# Minibinder design against a Pseudomonas surface-adhesin protein E-like domain

The target is a surface-adhesin protein E-like domain-containing protein from Pseudomonas.

Target sequence: MTATRTPIIVCAAALPVTAMGADTPKSAQDFQDSDTWHEVFKGANDQTVSTKGAVRTDAGRYEVWFKIESPLPHICHGNAFARSPADSVICESEKRSKAESSVSYYEINCARGTSRITQSIDYNFEGEVITQSDNESAKWTRPFPDSIGEGLNRLFCKQGN

Starting minibinder: MSFQANLLAQAPEKNPEIQIAFLKQFFEDKPEDKEIKETLIKMVKEGKSHQDLYQEYLKMKNQ

Modelled complex:
């Protein structure tokens, strides 16, 4: 009489505290092979952070698109024209000059605890490109404490690779 | 190298000491931008936001 039961292995990724409302990711695999933006946490000032297209390029090495989105400028909240026509003019000027989103290609070296951004595009609130860059030789740096980059590195590097 | 993306990714909004450390690191290999670095550090000490830092960076780079 043989009774073989394999214990269920529960893989749980312990992630840093995130500000994604109720959507806390369970593991880095929730983001791999995704062709859609997936919100991973909140940044300061009601910013959101999303990832797309994460790939493992080697042991302890990851590459991923990330996006940081910002809310409308505060002067634009409510009905700026009803408050003041000058507020409406300021709001429209800020929509062109300030970044609504920043989309970047992020490379992670888990063994060293470093990362870099090799491509980025900044969009204003009217969908226009403000700046863009491409630097395949970008410097590897260690993210500072409590930064979005520290959070991204922890998300991918906790998988033991 | 995108200043905005690196500022957002590497420096928390509400810690000026870390923001200054980031600015020193970002500009370490950019001596031609020394005036920009010094202006942005002053703005951090004045409590300016990341958006304010970004707008000043763009203004100075385009001049």
């Amino acid at each position: 009489m043989t009774a073989t039961r394999t214990p269920i292995i529960v893989c749980a990724a312990a992630l840093p505290v995130t500000a994604m409302g109720a959507d806390t990711p369970k593991s880095a695999q929730d983001f791999q092979d995704s062709d859609t933006w997936h919100e991973v946490f909140k940044g300061a000032n009601d910013q959101t952070v999303s990832t797309k297209g994460a790939v493992r390029t080697d042991a302890g090495r990851y590459e991923v698109w990330f996006k940081i989105e910002s809310p409308l400028p505060h002067i634009c909240h409510g009905n700026a024209f009803a408050r003041s026509p000058a507020d409406s003019v300021i709001c429209e000027s800020e929509k062109r000059s300030k970044a609504e989103s920043s989309v970047s290609y992020y490379e992670i070296n888990c063994a060293r605890g470093t990362s870099r951004i090799t491509q980025s595009i900044d969009y204003n609130f009217e969908g226009e490109v403000i700046t863009q860059s491409d630097n395949e030789s970008a410097k590897w740096t260690r993210p500072f404490p409590d930064s979005i980059g520290e959070g991204l590195n922890r998300l991918f590097c906790k998988q033991g690779n | 190298m995108s200043f905005q993306a690196n500022l957002l990714a590497q420096a928390p909004e509400k810690n000026p000491e870390i923001q200054i450390a980031f600015l020193k690191q970002f500009f370490e290999d950019k001596p031609e931008d020394k005036e920009i670095k010094e202006t942005l550090i002053k703005m951090v000490k004045e409590g300016k936001s990341h958006q304010d830092l970004y707008q000043e960076y763009l203004k100075m780079k385009n001049q």

All structures here are computed, and the effects on binding are estimates drawn from them that no experiment has tested.

## The loop after helix 1 and the end of helix 2

The first candidate, Glu13Leu, is predicted to weaken binding. In the starting design, which serves as the baseline, the binder's loop residue Glu13 hydrogen-bonds to the target's Asn45. Leucine has no polar group to make that bond, and the candidate settles into no reliable pose.

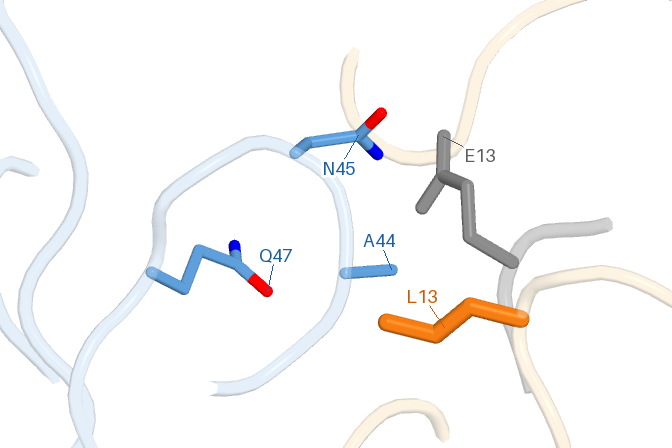
Glu13Leu near the target's Ala44, Asn45 and Gln47, with the old side chain in gray, the new one in orange and target residues in blue. In every panel, a dashed line is a polar contact in that particular model; only those that persist from model to model count as bonds in the text.

Glu28Asp, in helix 2, is predicted to destabilize the complex. The binder's glutamate forms a salt bridge with the target's Lys139, whereas aspartate, equally charged but one carbon shorter, only grazes it, so reach probably matters. The binder's Gln51 and Tyr54 also lose hydrogen bonds to the target's Ala99 backbone and Thr131, respectively.

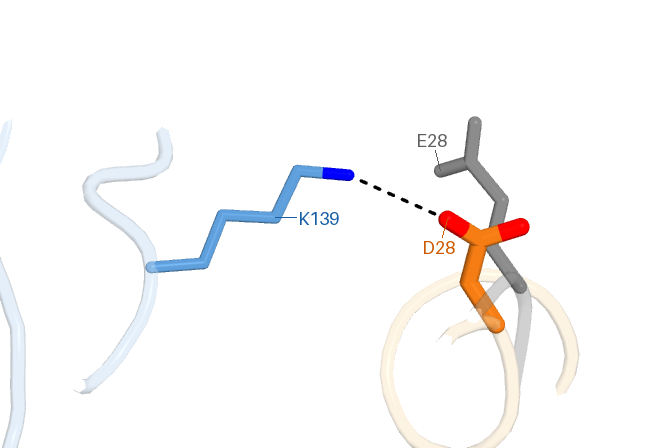
Glu28Asp beside the target's Lys139.

The predicted effect of Glu13Gly is negative. Glycine removes the side chain that bonds to the target's Asn45 and may also loosen the binder's loop. The model cannot place this candidate with confidence.

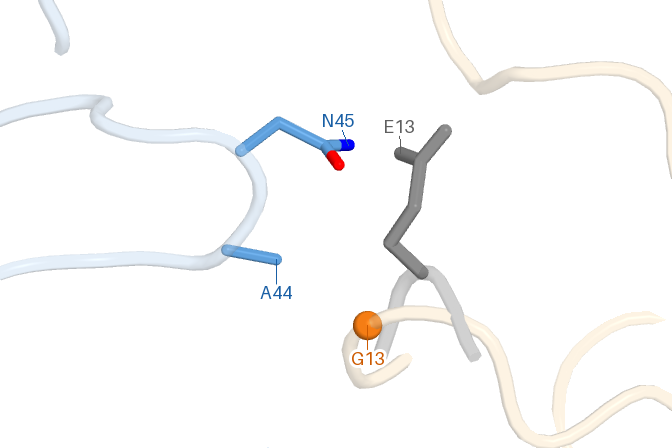
Glu13Gly with the target's Ala44 and Asn45.

Glu13Thr is predicted to diminish binding, again with an uncertain pose. Threonine can form hydrogen bonds, but it is short and uncharged. Taken with leucine and glycine, it suggests that the site beside the target's Asn45 favors glutamate's length, its charge or both.

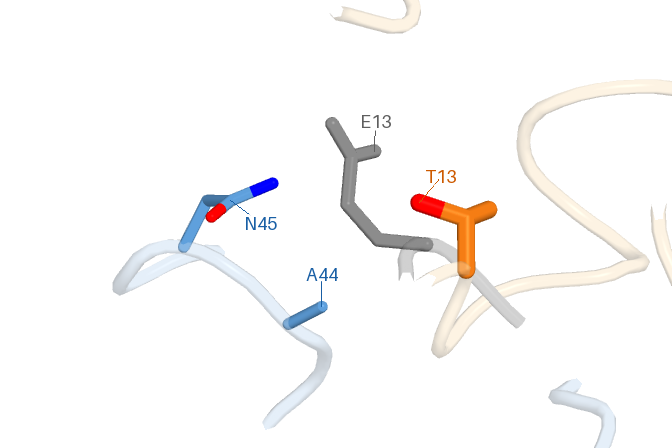
Glu13Thr next to the target's Ala44 and Asn45.

## The face of helix 1

Ala9Phe is predicted to weaken binding sharply. In the baseline, the binder's Ala9 uses its backbone to hydrogen-bond to the target's Ser147 and to the backbone of Ile148 and Gly149. Such bonds need a close approach, which a large, rigid ring may obstruct, though no dependable pose emerges to confirm this.

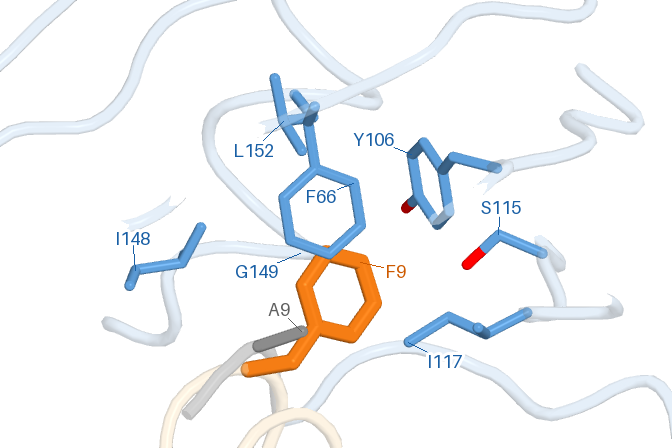
Ala9Phe among the target's Phe66, Tyr106, Ser115, Ile117, Ile148, Gly149 and Leu152.

Ala5Tyr is predicted to be strongly deleterious. The binder's Ala5 makes only faint contact with the target's strand residues Ser102, Ser104, Ile117 and Ser120, and with tyrosine the binding mode becomes uncertain. A plausible reading is that the helix lies too near these strands to admit a bulky side chain.

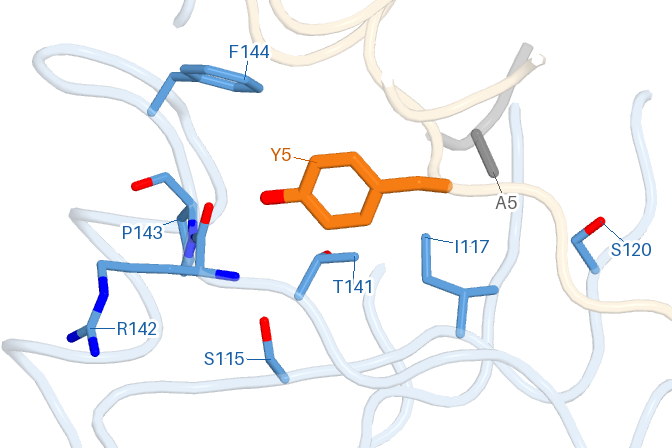
Ala5Tyr, laid onto the baseline pose, with the target's Ser115, Ile117, Ser120 and Thr141 through Phe144.

For Gln10Glu, the predicted effect is negative. The binder's Gln10 hydrogen-bonds to the target's Thr141, while glutamate merely brushes Thr141, Phe144 and Ser147. The two side chains are nearly the same shape, so the likely cause is the loss of the amide as a hydrogen-bond donor, or the cost of placing a charge here.

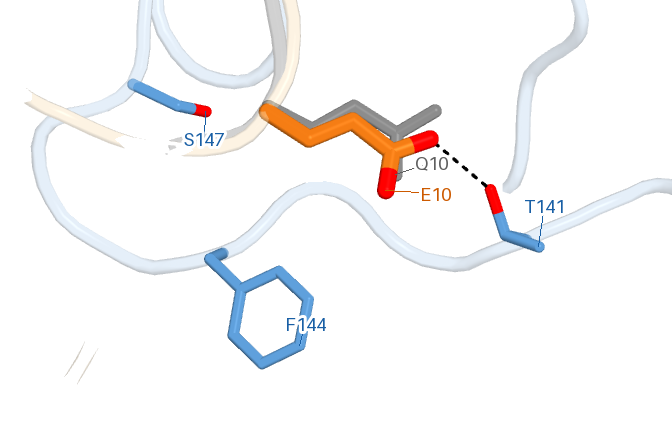
Gln10Glu beside the target's Thr141, Phe144 and Ser147.

## Helix 4 and the loop after helix 1

Leu58Ile, in helix 4, is predicted to diminish binding. The binder's leucine lightly touches the target's Ile130 and Thr131, and isoleucine rests more firmly against Thr131. However, the binder's Gln55 loses both its packing against the target's Ser97 and its hydrogen bond to that residue's backbone. Isoleucine branches close to the main chain and may shift the helix enough to outweigh the local gain.

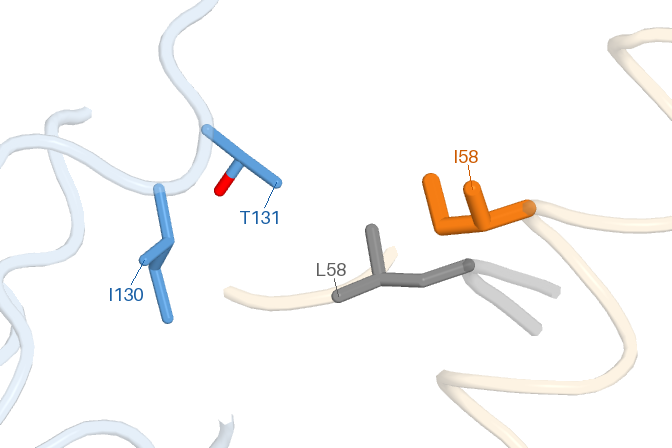
Leu58Ile with the target's Ile130 and Thr131.

Lys14Leu is predicted to destabilize the complex severely. The binder's Lys14 has just a glancing contact with the target's Asn45, and the leucine candidate has no trustworthy pose, so the contacts do not explain so large an effect. The lysine may help through its charge or by supporting the loop's shape.

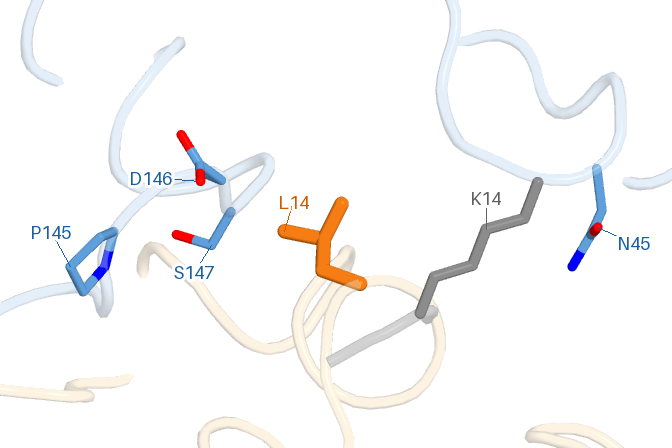
Lys14Leu, superimposed on the baseline pose, near the target's Asn45, Pro145, Asp146 and Ser147.

Pro12Gly is predicted to weaken binding greatly. The binder's Pro12 lies against the target's Asp146, and its ring restricts the backbone just after helix 1. Glycine offers neither that surface nor that rigidity, which may be why the model finds no settled arrangement for the complex.

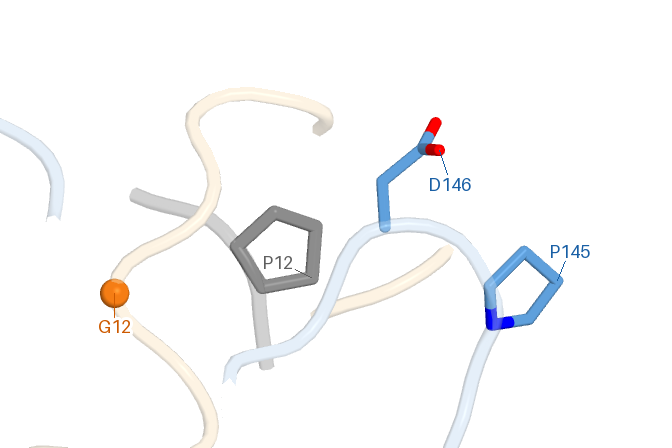
Pro12Gly, placed on the baseline pose, with the target's Pro145 and Asp146.

## Helix 1 at positions 5 and 9

The predicted effect of Ala5Phe is strongly negative. As with tyrosine, a ring replaces the methyl group that skims the target's Ser102, Ser104, Ile117 and Ser120, and the pose becomes unreliable. Phenylalanine lacks tyrosine's hydroxyl, so bulk is the more likely problem in both candidates.

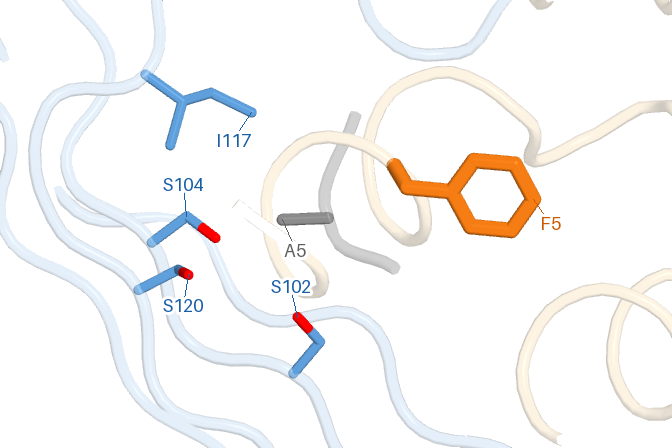
Ala5Phe, overlaid on the baseline pose, against the target's Ser102, Ser104, Ile117 and Ser120.

Ala9Arg is predicted to be highly deleterious, and the candidate cannot be placed with any certainty. The swap brings a long, charged side chain to where the binder's backbone bonds to the target's Ser147, Ile148 and Gly149. The surroundings are largely nonpolar and probably offer little to compensate for burying that charge.

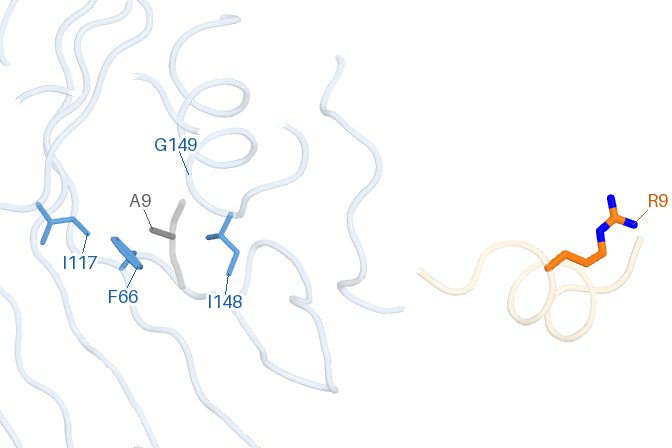
Ala9Arg, set onto the baseline pose, with the target's Phe66, Ile117, Ile148 and Gly149.

Ala9Leu is predicted to strengthen binding, and this candidate becomes the baseline. Leucine gives up the bond to the target's Ser147, keeps the backbone bonds to Ile148 and Gly149, and adds packing against Phe66, Tyr106, Ile117, Ile148 and Gly149. The binder's Gln4 and Gln10 also gain contact with the target's Ala99 and Phe144, respectively. The three swaps at position 9 suggest a hydrophobic pocket that alanine underfills and leucine fits, but that suits neither a rigid ring nor a long, charged chain.

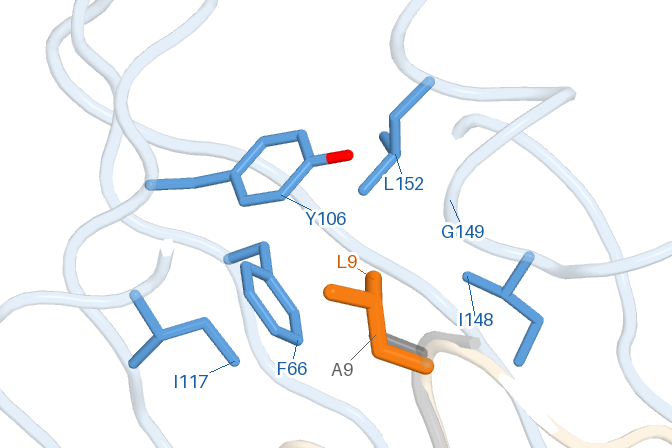
Ala9Leu among the target's Phe66, Tyr106, Ile117, Ile148, Gly149 and Leu152.

## The end of helix 2 and the start of helix 1

Against the Ala9Leu baseline, Glu28Asn is predicted to destabilize the complex. The binder's salt bridge to the target's Lys139 disappears, and asparagine makes no consistent contact in its place. Together with the aspartate result, this suggests that position 28 needs glutamate's length to bring a negative charge to the lysine.

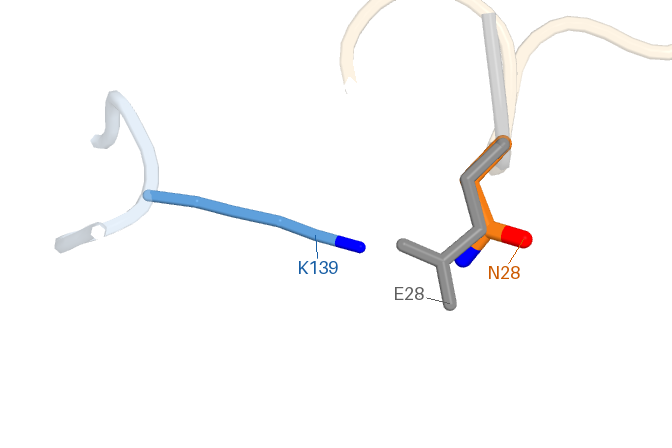
Glu28Asn near the target's Lys139.

Gln4Tyr is predicted to boost binding substantially, and it joins Ala9Leu in the baseline. The binder's glutamine lies against the target's Ala99 and Asp122; tyrosine keeps both contacts and extends to Ser102. Elsewhere, the binder's Asp29 gains a salt bridge with the target's Lys139, while the binder's Ser2 loses its hydrogen bond to the target's Ser120. The broad ring probably covers this surface more fully, although the accompanying rearrangements may share in the effect.

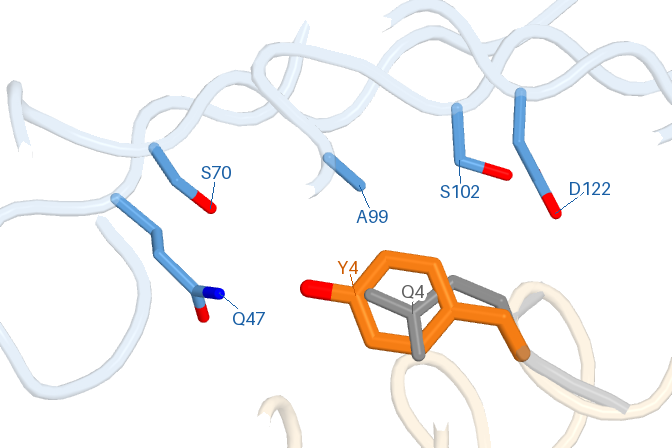
Gln4Tyr with the target's Gln47, Ser70, Ala99, Ser102 and Asp122.

## Helices 1 and 4 against the target's strands

Ala5Leu is predicted to diminish binding markedly relative to the Gln4Tyr + Ala9Leu baseline. Where the binder's alanine makes only light contact, leucine presses against the target's Phe66, Ser102, Ser104 and Ser120. The binder's Leu9 gains a backbone hydrogen bond to the target's Ser147, and its Glu13 meets the target's Ala44. Yet the binder's Tyr4 and Gln25 lose their packing on the target's Ser102 and Thr141, respectively. All three larger residues tried at position 5 fare badly, which points to crowding: added contacts need not mean a better fit.

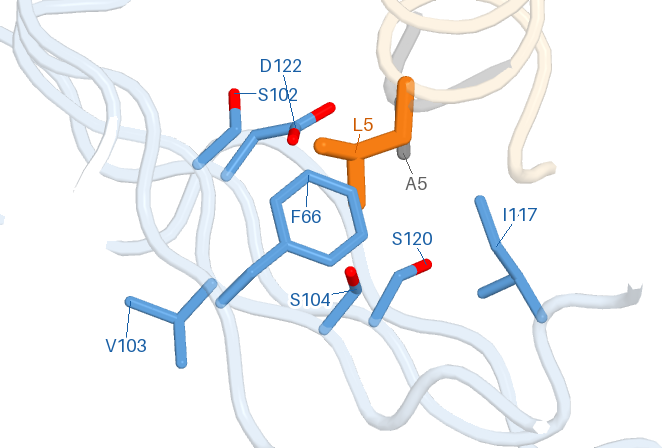
Ala5Leu against the target's Phe66, Ser102, Val103, Ser104, Ile117, Ser120 and Asp122.

Tyr54Asp is predicted to be deleterious. The binder's Tyr54, in helix 4, packs against the target's Ala99, Asp122, Ile130 and Thr131 and hydrogen-bonds to Asp122 and Thr131. Aspartate gives all this up and sets a negative charge near Asp122, where repulsion is likely.

Other contacts shift as well. The binder's Ser2 and Tyr4 gain hydrogen bonds to the target's Ser120 and Ser70, and the binder's Asp52 forms a salt bridge with the target's Lys98. These apparently fail to offset the losses, which extend to the contacts of the binder's Gln25, Asp29 and Gln55 with the target's Thr141, Lys139 and Ser97, respectively.

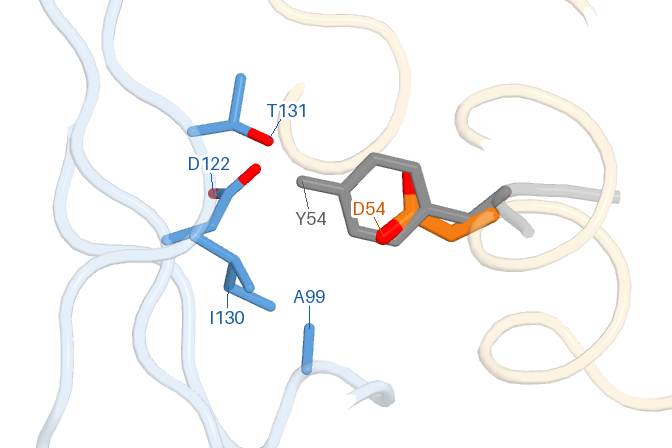
Tyr54Asp with the target's Ala99, Asp122, Ile130 and Thr131.

Leu8Phe is predicted to weaken binding. The binder's Leu8 rests on the target's Ile68, and phenylalanine keeps that contact while spreading to Gln47, Val49 and Ile148. The binder's Tyr4 also gains a hydrogen bond to the target's Gln47. However, the binder's Glu13 trades its hydrogen bond to the target's Asn45 for packing against Ala44. That loss may outweigh the added surface, in keeping with the earlier swaps at position 13.

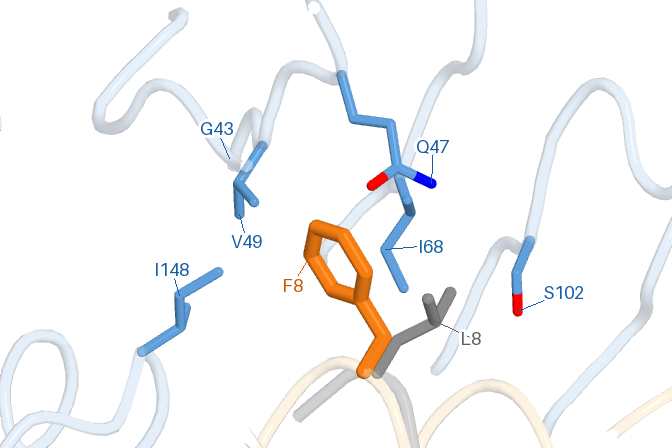
Leu8Phe among the target's Gly43, Gln47, Val49, Ile68, Ser102 and Ile148.

## The complex as a whole

The best design overall is Gln4Tyr + Ala9Leu. It is predicted to bind much more strongly than the starting design, and its interface is modeled with confidence.

Final minibinder: MSFYANLLLQAPEKNPEIQIAFLKQFFEDKPEDKEIKETLIKMVKEGKSHQDLYQEYLKMKNQ

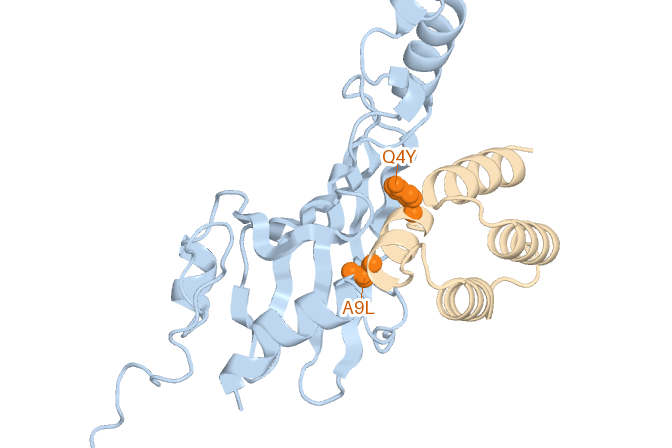
The final complex, with the target in pale blue, the binder in pale orange and the side chains that differ from the start as orange spheres.

## What the target wants from a binder

The predictions favor a helix 1 whose side chains are sized to their individual sites. Binder position 9 does best with leucine, which fills the pocket around the target's Phe66, Tyr106 and Ile117 while keeping backbone bonds to Ile148 and Gly149. Binder position 4 favors tyrosine across the target's Ala99, Ser102 and Asp122. Between them, alanine is preferred at position 5 and leucine at position 8, and glutamine is favored over glutamate at position 10.

In the binder's following loop, the predictions favor keeping the rigid Pro12, the charged Lys14 and Glu13, which bonds to the target's Asn45. In helix 2, the binder's Ile18, Ala21, Phe22 and Gln25 gather around the target's Phe144, although no candidate varies them. The target's Lys139 appears to want an acidic partner within reach, supplied by the binder's Glu28 at the start and by Asp29 in the final model. In helix 4, the binder's Tyr54 provides both packing and hydrogen bonds at the target's Asp122 and Thr131, while the binder's Gln51 and Gln55 bond to the backbone of the target's Ala99 and Ser97.

The predictions disfavor bulk at binder position 5, phenylalanine at 8 or 9, arginine at 9, a flexible glycine at 12, shorter or uncharged residues at 13 and 28, isoleucine at 58, and a negative charge facing the target's Asp122. Added packing is favored where the surrounding hydrogen bonds and contacts largely survive it.